Substitutions in a minibinder against a molybdenum cofactor oxidoreductase dimerisation domain

The target is a molybdenum cofactor oxidoreductase dimerisation domain-containing protein from Gammaproteobacteria, possibly just one domain of it.

Target sequence: MVNSLITSHVSGARLRRGERVELAGKAWDSGAGIEAVEVSADGGQSWRDATLQRDLGRFAWREFRFDLDTSRPGPLNVAVRARSRSGAKQPDKLTPNPSGYHDNIVQTVSLEVA

Starting minibinder: MLQKLQKKLIKLWEKLDKKYPGQIAPVLDNIIKKAIKKVGHKVKMMPKTEKDAKAMIKIIKEEYGV

Here is the predicted structure of the unmutated complex.
């Protein structure tokens, strides 16, 4: 099972327009290791690679970071999905969880740019 | 409120990572399994309700002492 977690922000956080904001979080799996983490700031319509931090071992968290674009006011619907070296990836909101693994759907965080 | 509990969970998970360096994945899996058993329904690693968040915090503190 591939998992991810945003640790830098929770839903409801407010950002200032033009502020430099770094999203950060962790990804992990059952021991194959994390290959990539992708971030969407538009609710899953488009995805860009996050910067993975040092690999600390296959049972450790893999840290990731991503600079959020705060240049426009309004909602940022942030989602994160991880991909394992095994080829497994987290399902997005548009894809049901096919394995029945109940907590690996991509995490989302709703932020507001003032 | 939920946001305060979610922030507390993040801090607890970071403490767990320090306690189990390089071995956090099986610890997180155990916590979620126990949370589901305790509340009787699916629970996300970032809970969406205060009830689920409180249950997860309790399990972390009781089982792992952080």
């Amino acid at each position: 099972m591939v998992n991810s977690l945003i640790t830098s922000h929770v839903s409801g956080a407010r950002l200032r327009r033009g502020e430099r904001v770094e999203l950060a979080g962790k990804a992990w799996d059952s021991g194959a290791g994390i290959e990539a983490v992708e971030v969407s700031a538009d609710g899953g319509q488009s995805w860009r690679d996050a910067t993975l931090q040092r690999d600390l071992g296959r049972f450790a968290w893999r840290e990731f970071r991503f600079d959020l674009d705060t240049s426009r006011p309004g909602p940022l619907n942030v989602a994160v999905r991880a991909r394992s070296r095994s080829g497994a990836k987290q399902p997005d909101k548009l894809t049901p969880n096919p394995s029945g693994y109940h907590d690996n759907i991509v995490q989302t965080v709703s932020l507001e740019v003032a | 409120m939920l946001q305060k509990l979610q922030k507390k969970l993040i801090k607890l998970w970071e403490k767990l990572d320090k306690k189990y360096p390089g071995q956090i994945a099986p610890v997180l899996d155990n916590i979620i399994k126990k949370a589901i058993k305790k509340v009787g329904h699916k629970v996300k690693m970032m809970p969406k309700t205060e009830k689920d968040a409180k249950a997860m915090i309790k399990i972390i503190k009781e089982e792992y002492g952080v």

Every structure and outcome here is a model's prediction rather than an experimental result.

The first mutant carries I32K, and with it in place the binder is predicted to bind the target better. Ile32, in the binder's second helix, makes no steady contact. Lysine forms a salt bridge with the target's Asp103, packs against it, and hydrogen bonds to its backbone and to the target's Asn3. A long, positively charged side chain seems well suited to this polar, acidic patch. Elsewhere, the binder's Asp17 and Asp29 gain hydrogen bonds to the target's Trp61 and Trp28 respectively, and the binder's Ile36 settles against the target's Asp103. I32K is carried forward.

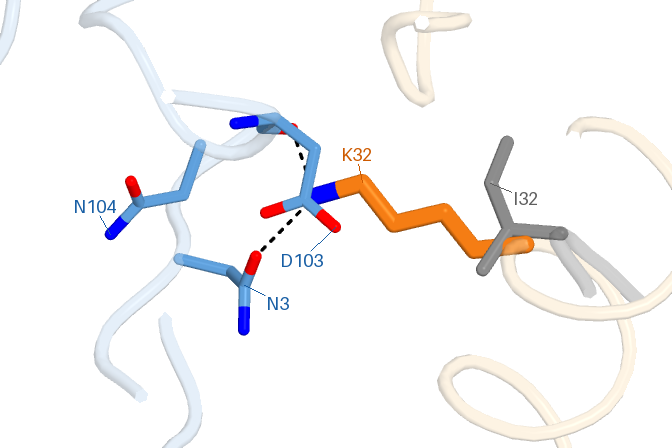
I32K with the target's Asn3, Asp103 and Asn104, showing the old side chain in gray, the new one in orange and target residues in blue. Here and below, any dashes link polar atoms that lie close in one sampled model; the text counts only contacts that most of the models share.

For Q6M, the computed result is much weaker binding than the best design so far. Glutamine and methionine both rest against the target's Val10 from the first helix, while the binder's Met46 loses touch with the target's Gln107. These small differences don't explain so large a drop. Gln6 stays.

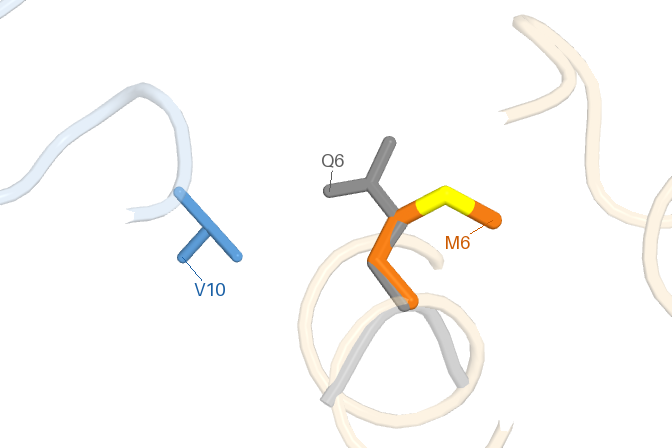
Q6M beside the target's Val10.

Once K32Y is introduced, the modelled interaction weakens. Tyrosine finds no steady partner, so the bonds to the target's Asn3 and Asp103 disappear, along with the hydrogen bonds made by the binder's Asp17 and Asp29. A new contact between the binder's Met45 and the target's Asn3 does not make up for them. Like isoleucine, tyrosine lacks the charge and flexible reach that appear to matter here, and Lys32 is kept.

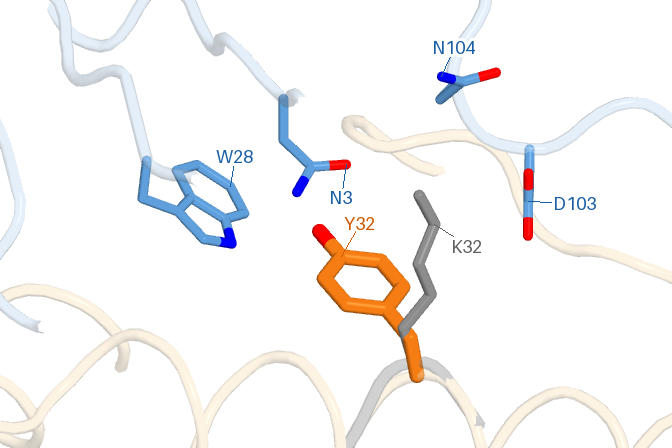
K32Y with the target's Asn3, Trp28, Asp103 and Asn104.

As far as predicted binding goes, I24L/D29Y is strongly detrimental. The binder's Ile24 had packed against the target's Ala60 and Trp61 and shared a backbone hydrogen bond with its Phe59, while the binder's Asp29 had bonded to the target's Trp28. The mutant cannot be placed on the target with confidence. Either the reshaped hydrophobic side chain or the bulky ring could be responsible, and both substitutions are dropped.

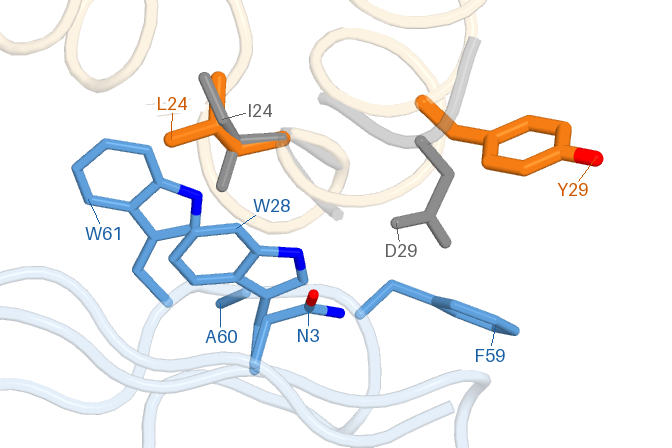
I24L/D29Y with the target's Asn3, Trp28, Phe59, Ala60 and Trp61.

With L28Y in place, the binder is expected to bind far worse. Leu28, in the second helix, lies against both Trp28 and Trp61 of the target, and with tyrosine no reliable arrangement of the complex emerges. A likely reading is that the space beside these tryptophans fits leucine but cannot take a larger, rigid ring. Leucine remains.

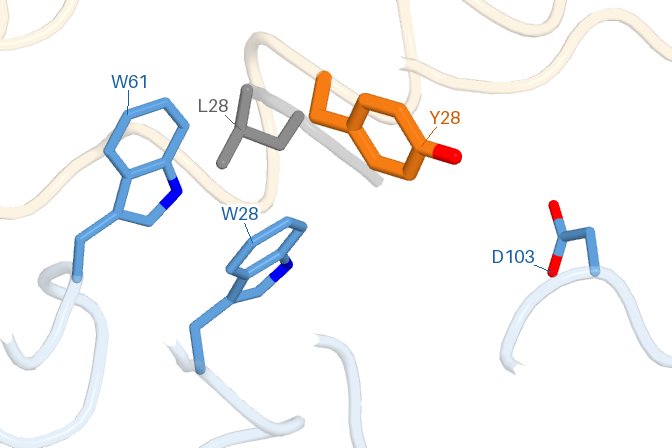
L28Y with the target's Trp28, Trp61 and Asp103.

The calculation for Q23N/I24A gives weaker binding. In the loop before the second helix, Gln23 grazes the target's Phe59, and asparagine brushes both that residue and Ala60. Alanine at binder position 24 keeps the backbone bond to the target's Phe59 and the contact with its Trp61, but no longer packs against its Ala60. The binder's Asp17 also trades its bond to the target's Trp61 for a salt bridge with the target's Lys26. Reduced hydrophobic packing is a plausible cause, though the pair cannot be separated here. The mutant is set aside.

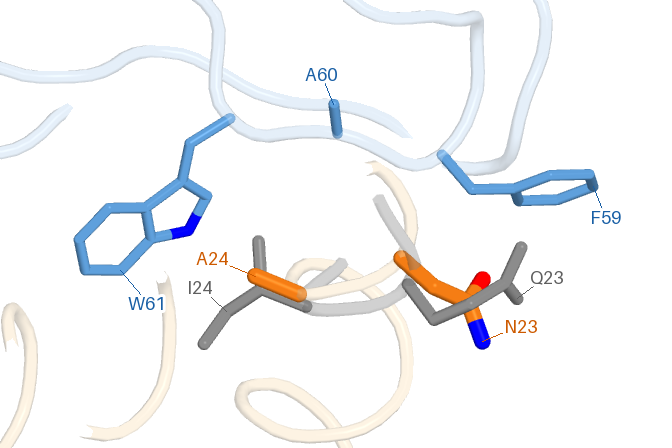
Q23N/I24A with the target's Phe59, Ala60 and Trp61.

After A25K/K48R is introduced, the predicted interaction stays about the same. Lysine at binder position 25 preserves alanine's contacts with the target's Trp28 and Phe59, adds packing against its Ala60, and hydrogen bonds to the backbone of its Asp29 and Arg58. The binder's Lys48 only skims the target's Thr108, and arginine makes no steady contact. Meanwhile the binder's Trp13, Gly22 and Asp29 lose their links to the target's Leu5, Ala60 and Trp28 respectively. Gains and losses may cancel, and neither substitution is kept.

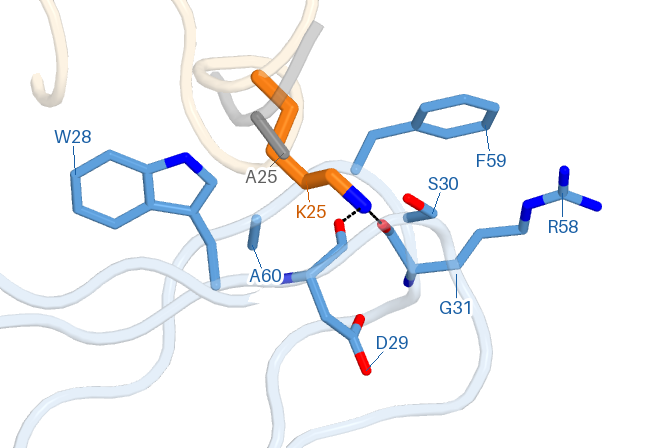
A25K with the target's Trp28, Asp29, Arg58, Phe59 and Ala60.

For modelled binding, D17Q is detrimental. Glutamine still packs against and hydrogen bonds to the target's Trp61, as aspartate does from the first helix. The losses are elsewhere: the binder's Gly22 gives up its backbone bond to the target's Ala60, and the binder's Ile36 and Lys42 come away from the target's Asp103 and Tyr101. Perhaps the longer side chain keeps its bond only by shifting the binder. Asp17 stays.

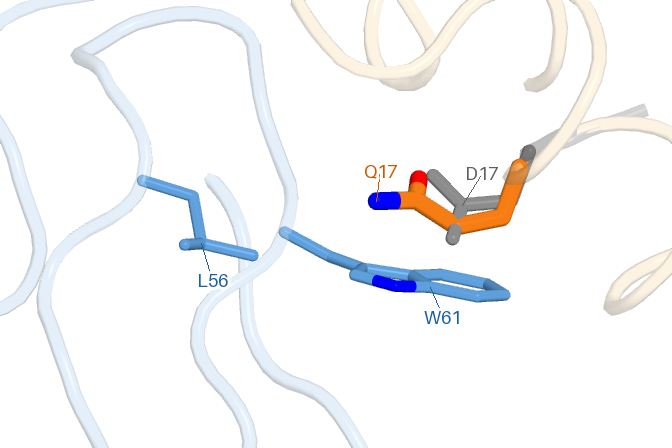
D17Q with the target's Leu56 and Trp61.

Carrying Q6F, the binder is predicted to bind worse. Phenylalanine touches the target's Val10 just as glutamine does, but the neighboring binder residue Lys7 no longer reaches it, and the binder's Ile36 and Met46 lose the target's Asp103 and Gln107. Both hydrophobic replacements for Gln6 fare poorly, hinting that a polar residue suits this position, although the contacts don't show why. Glutamine is retained.

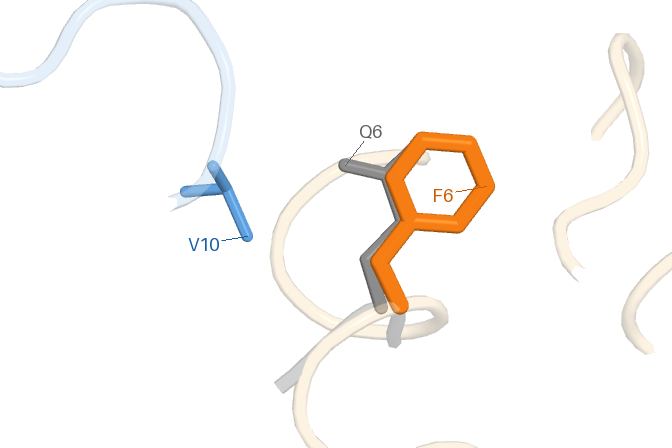
Q6F beside the target's Val10.

The computed binding for Q3R is essentially unaltered. Near the start of the first helix, Gln3 packs against the target's Val10 and hydrogen bonds to the backbone of its Ser11. Arginine keeps the packing and loses the bond, which suggests that this bond contributes little. With no gain, the substitution is not adopted.

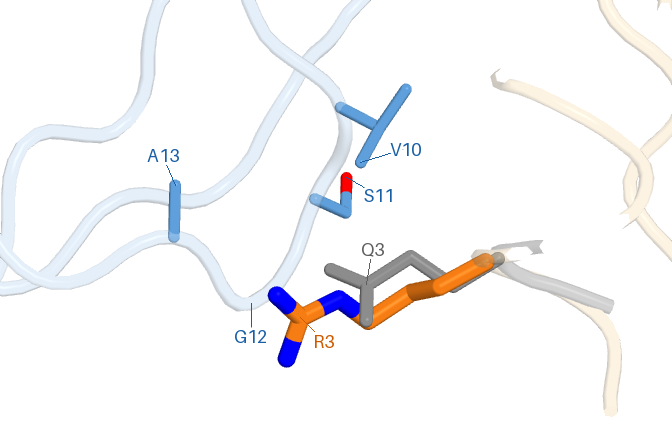
Q3R with the target's Val10, Ser11, Gly12 and Ala13.

When E14I/I24Y is introduced, the modelled interaction weakens sharply. The binder's Glu14 had only a glancing contact with the target's Trp61, whereas its Ile24 sat snugly against the target's Phe59 to Trp61 loop. The mutant has no dependable docked position. A ring at position 24 could crowd that backbone pairing, but a contribution from E14I cannot be excluded. Both are discarded.

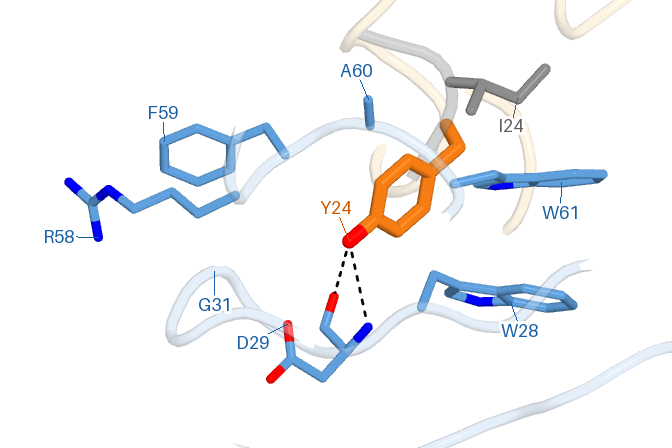
I24Y with the target's Trp28, Phe59, Ala60 and Trp61.

In terms of expected binding, I24W/K32N is highly detrimental, and the model cannot settle on a bound arrangement. Tryptophan brings much more bulk to the place where isoleucine met the target's Ala60 and Trp61. Asparagine is shorter than lysine and uncharged, so it cannot form the salt bridge to the target's Asp103. Either could do the damage, and the binder keeps Ile24 and Lys32.

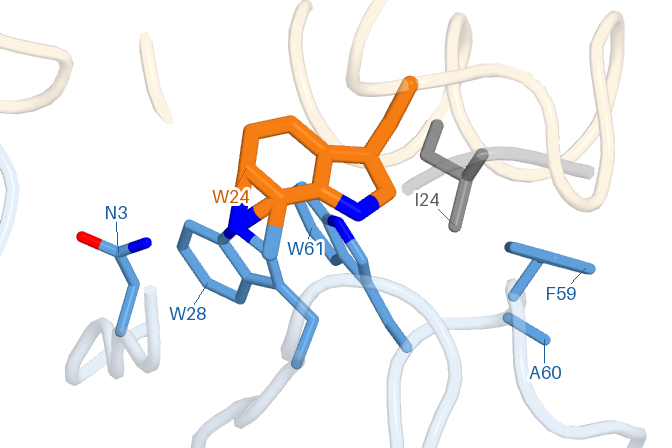
I24W with the target's Asn3, Trp28, Phe59, Ala60 and Trp61.

With G22V, the binder is modelled to bind less well. Gly22, in the loop between the first two helices, makes a backbone hydrogen bond with the target's Ala60. Valine loses it and only brushes the target's Leu56, Phe59 and Ala60, while the binder's Lys32 loses its salt bridge. Glycine can adopt backbone angles that a branched residue resists, which may be what this turn needs. Gly22 stays.

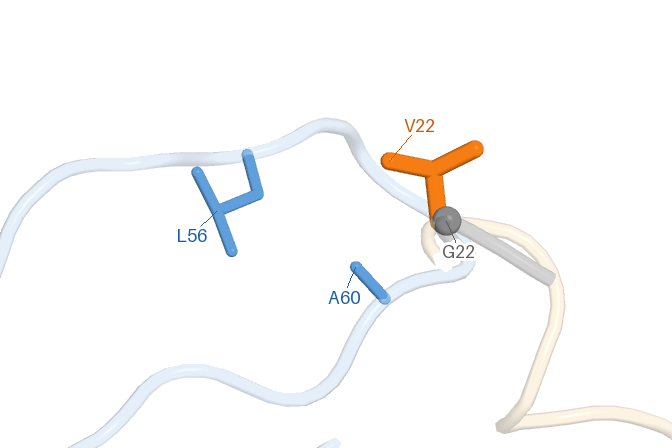
G22V with the target's Leu56 and Ala60.

The prediction for Q3K/L28F is far weaker binding. No trustworthy complex forms, so neither the binder's Gln3 contacts with the target's Val10 and Ser11 nor its Leu28 contacts with the two tryptophans have a clear counterpart. Since arginine is tolerated at position 3 and tyrosine alone is very costly at position 28, the phenylalanine is the likelier cause, though it is not tested alone. Neither is kept.

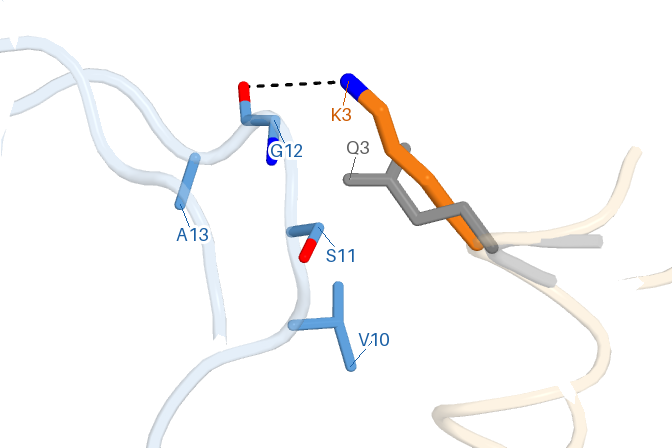
Q3K with the target's Val10, Ser11, Gly12 and Ala13.

Once L28V is made, the predicted interaction weakens. The shorter valine loses the target's Trp28 and hardly reaches its Trp61. The binder's Met45 picks up the target's Leu5 and Trp61, but the binder's Asp17, Gly22 and Ile24 all lose their hydrogen bonds to the target's Phe59 to Trp61 loop. Valine appears too small here and the aromatic rings too large, so Leu28 is retained.

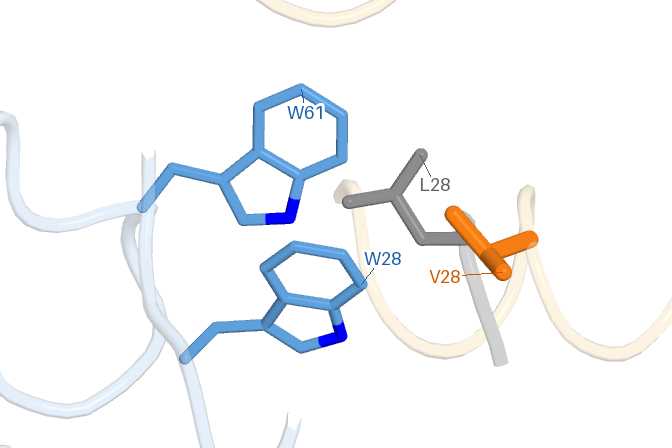
L28V with the target's Trp28 and Trp61.

As far as computed binding goes, Q23N/V43L is beneficial. Asparagine at binder position 23 lightly touches the target's Ala60 as well as the Phe59 that glutamine grazed. At loop position 43, leucine skims the target's Asp103 just as valine did, and the binder's Met46 loses the target's Gln107. These contacts don't account for the improvement, and neither substitution is tested alone. Both are carried forward in what is now the best design so far.

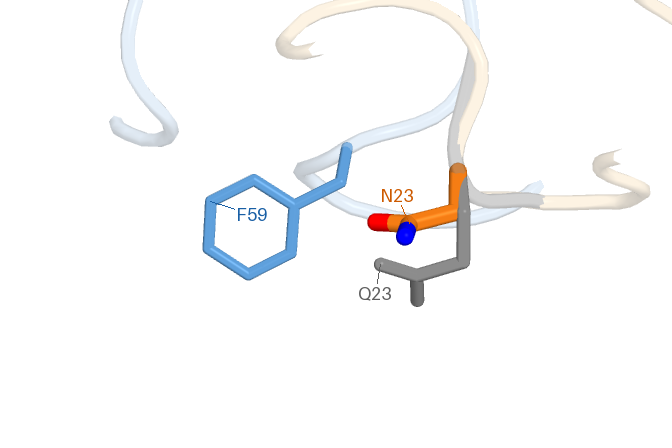
Q23N beside the target's Phe59.

With W13F added, the binder is predicted to bind better. From the first helix, phenylalanine packs against the target's Leu5 and Trp61, as tryptophan did, and the neighboring binder residue Glu14 now packs against that Trp61 too. The smaller ring may let the helix sit closer while still covering the hydrophobic patch. W13F joins the best design so far.

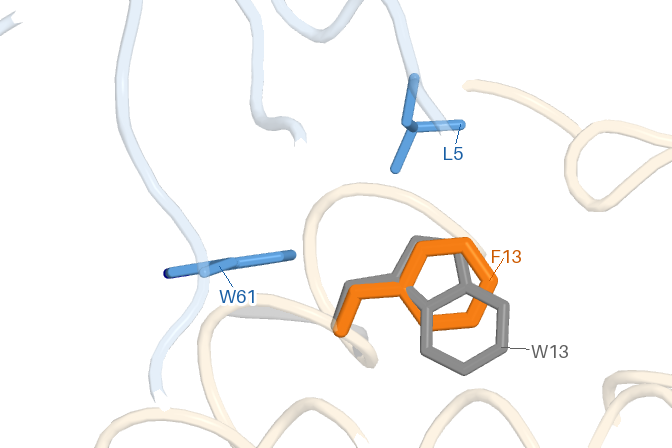
W13F with the target's Leu5 and Trp61.

For M45L, the model gives weaker binding. Leucine keeps this loop position's contact with the target's Trp28, but the binder's Glu14 slips off the target's Trp61, and the binder's Lys48 loses a hydrogen bond to the backbone of the target's Thr108. Methionine's unbranched, flexible chain may fit against the ring with less disturbance to the loop. Met45 stays.

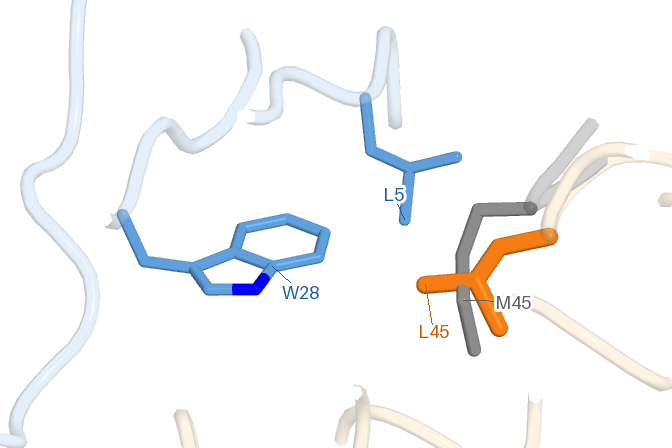
M45L with the target's Leu5 and Trp28.

Once K42N is introduced, the modelled interaction persists about unaltered. The binder's Lys42 packs against the target's His102, whereas asparagine rests against the flanking Tyr101 and Asp103, and the binder's Glu14 loses its packing on the target's Trp61. This loop position seems able to exchange one polar side chain for another at little cost. The substitution is not carried forward.

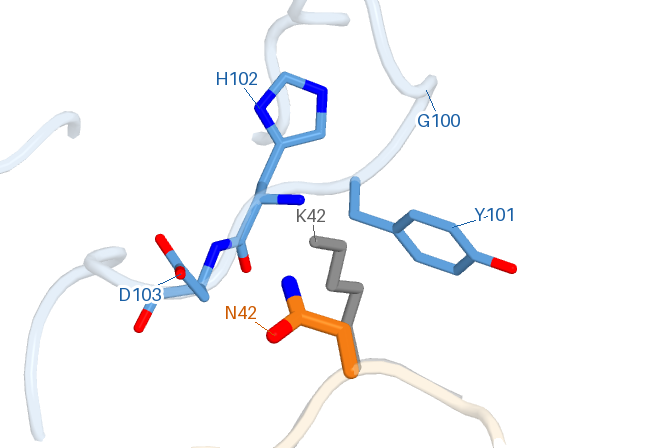
K42N with the target's Gly100, Tyr101, His102 and Asp103.

The best design overall combines W13F, Q23N, I32K and V43L. It is predicted to bind far better than the starting design, with a confidently modelled interface.

Final minibinder: MLQKLQKKLIKLFEKLDKKYPGNIAPVLDNIKKKAIKKVGHKLKMMPKTEKDAKAMIKIIKEEYGV

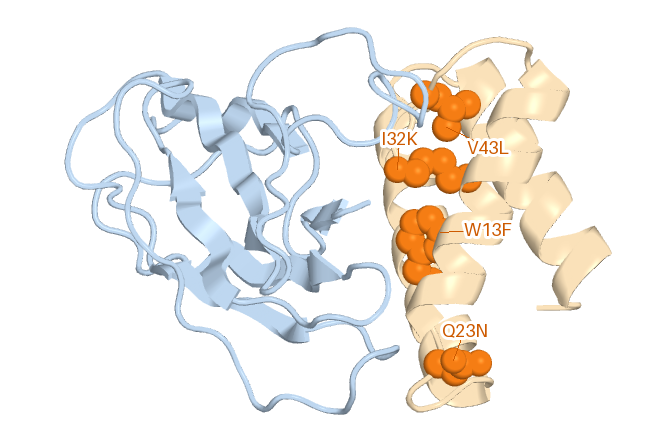
The whole final complex, with the target in pale blue, the binder in pale orange and the side chains that differ from the start as orange spheres.

The predictions favor a binder that covers the target's Leu5, Trp28 and Trp61 with hydrophobic side chains of the right size. On the binder, that means leucine at 28 rather than valine or an aromatic ring, phenylalanine over tryptophan at 13, and methionine over leucine at 45. Isoleucine looks safest at 24, although every replacement there comes with a second substitution. They also favor backbone pairing with the target's Phe59 and Ala60, supplied by the binder's Gly22, Ile24 and Ala25, with position 22 left as glycine.

Around that core, the predictions favor specific polar partners: lysine at binder position 32 for the target's Asn3 and Asp103, and aspartate over glutamine at 17 for its Trp61. The binder's Asp29 adds a hydrogen bond to the target's Trp28, and Asn23 with Leu43 is favored as a pair for reasons that remain unclear. Binder positions 3 and 42 tolerate the polar alternatives tried alone. The changes to avoid are hydrophobic replacements for the binder's Gln6, loss of its Lys32, and extra bulk at 28 and probably 24.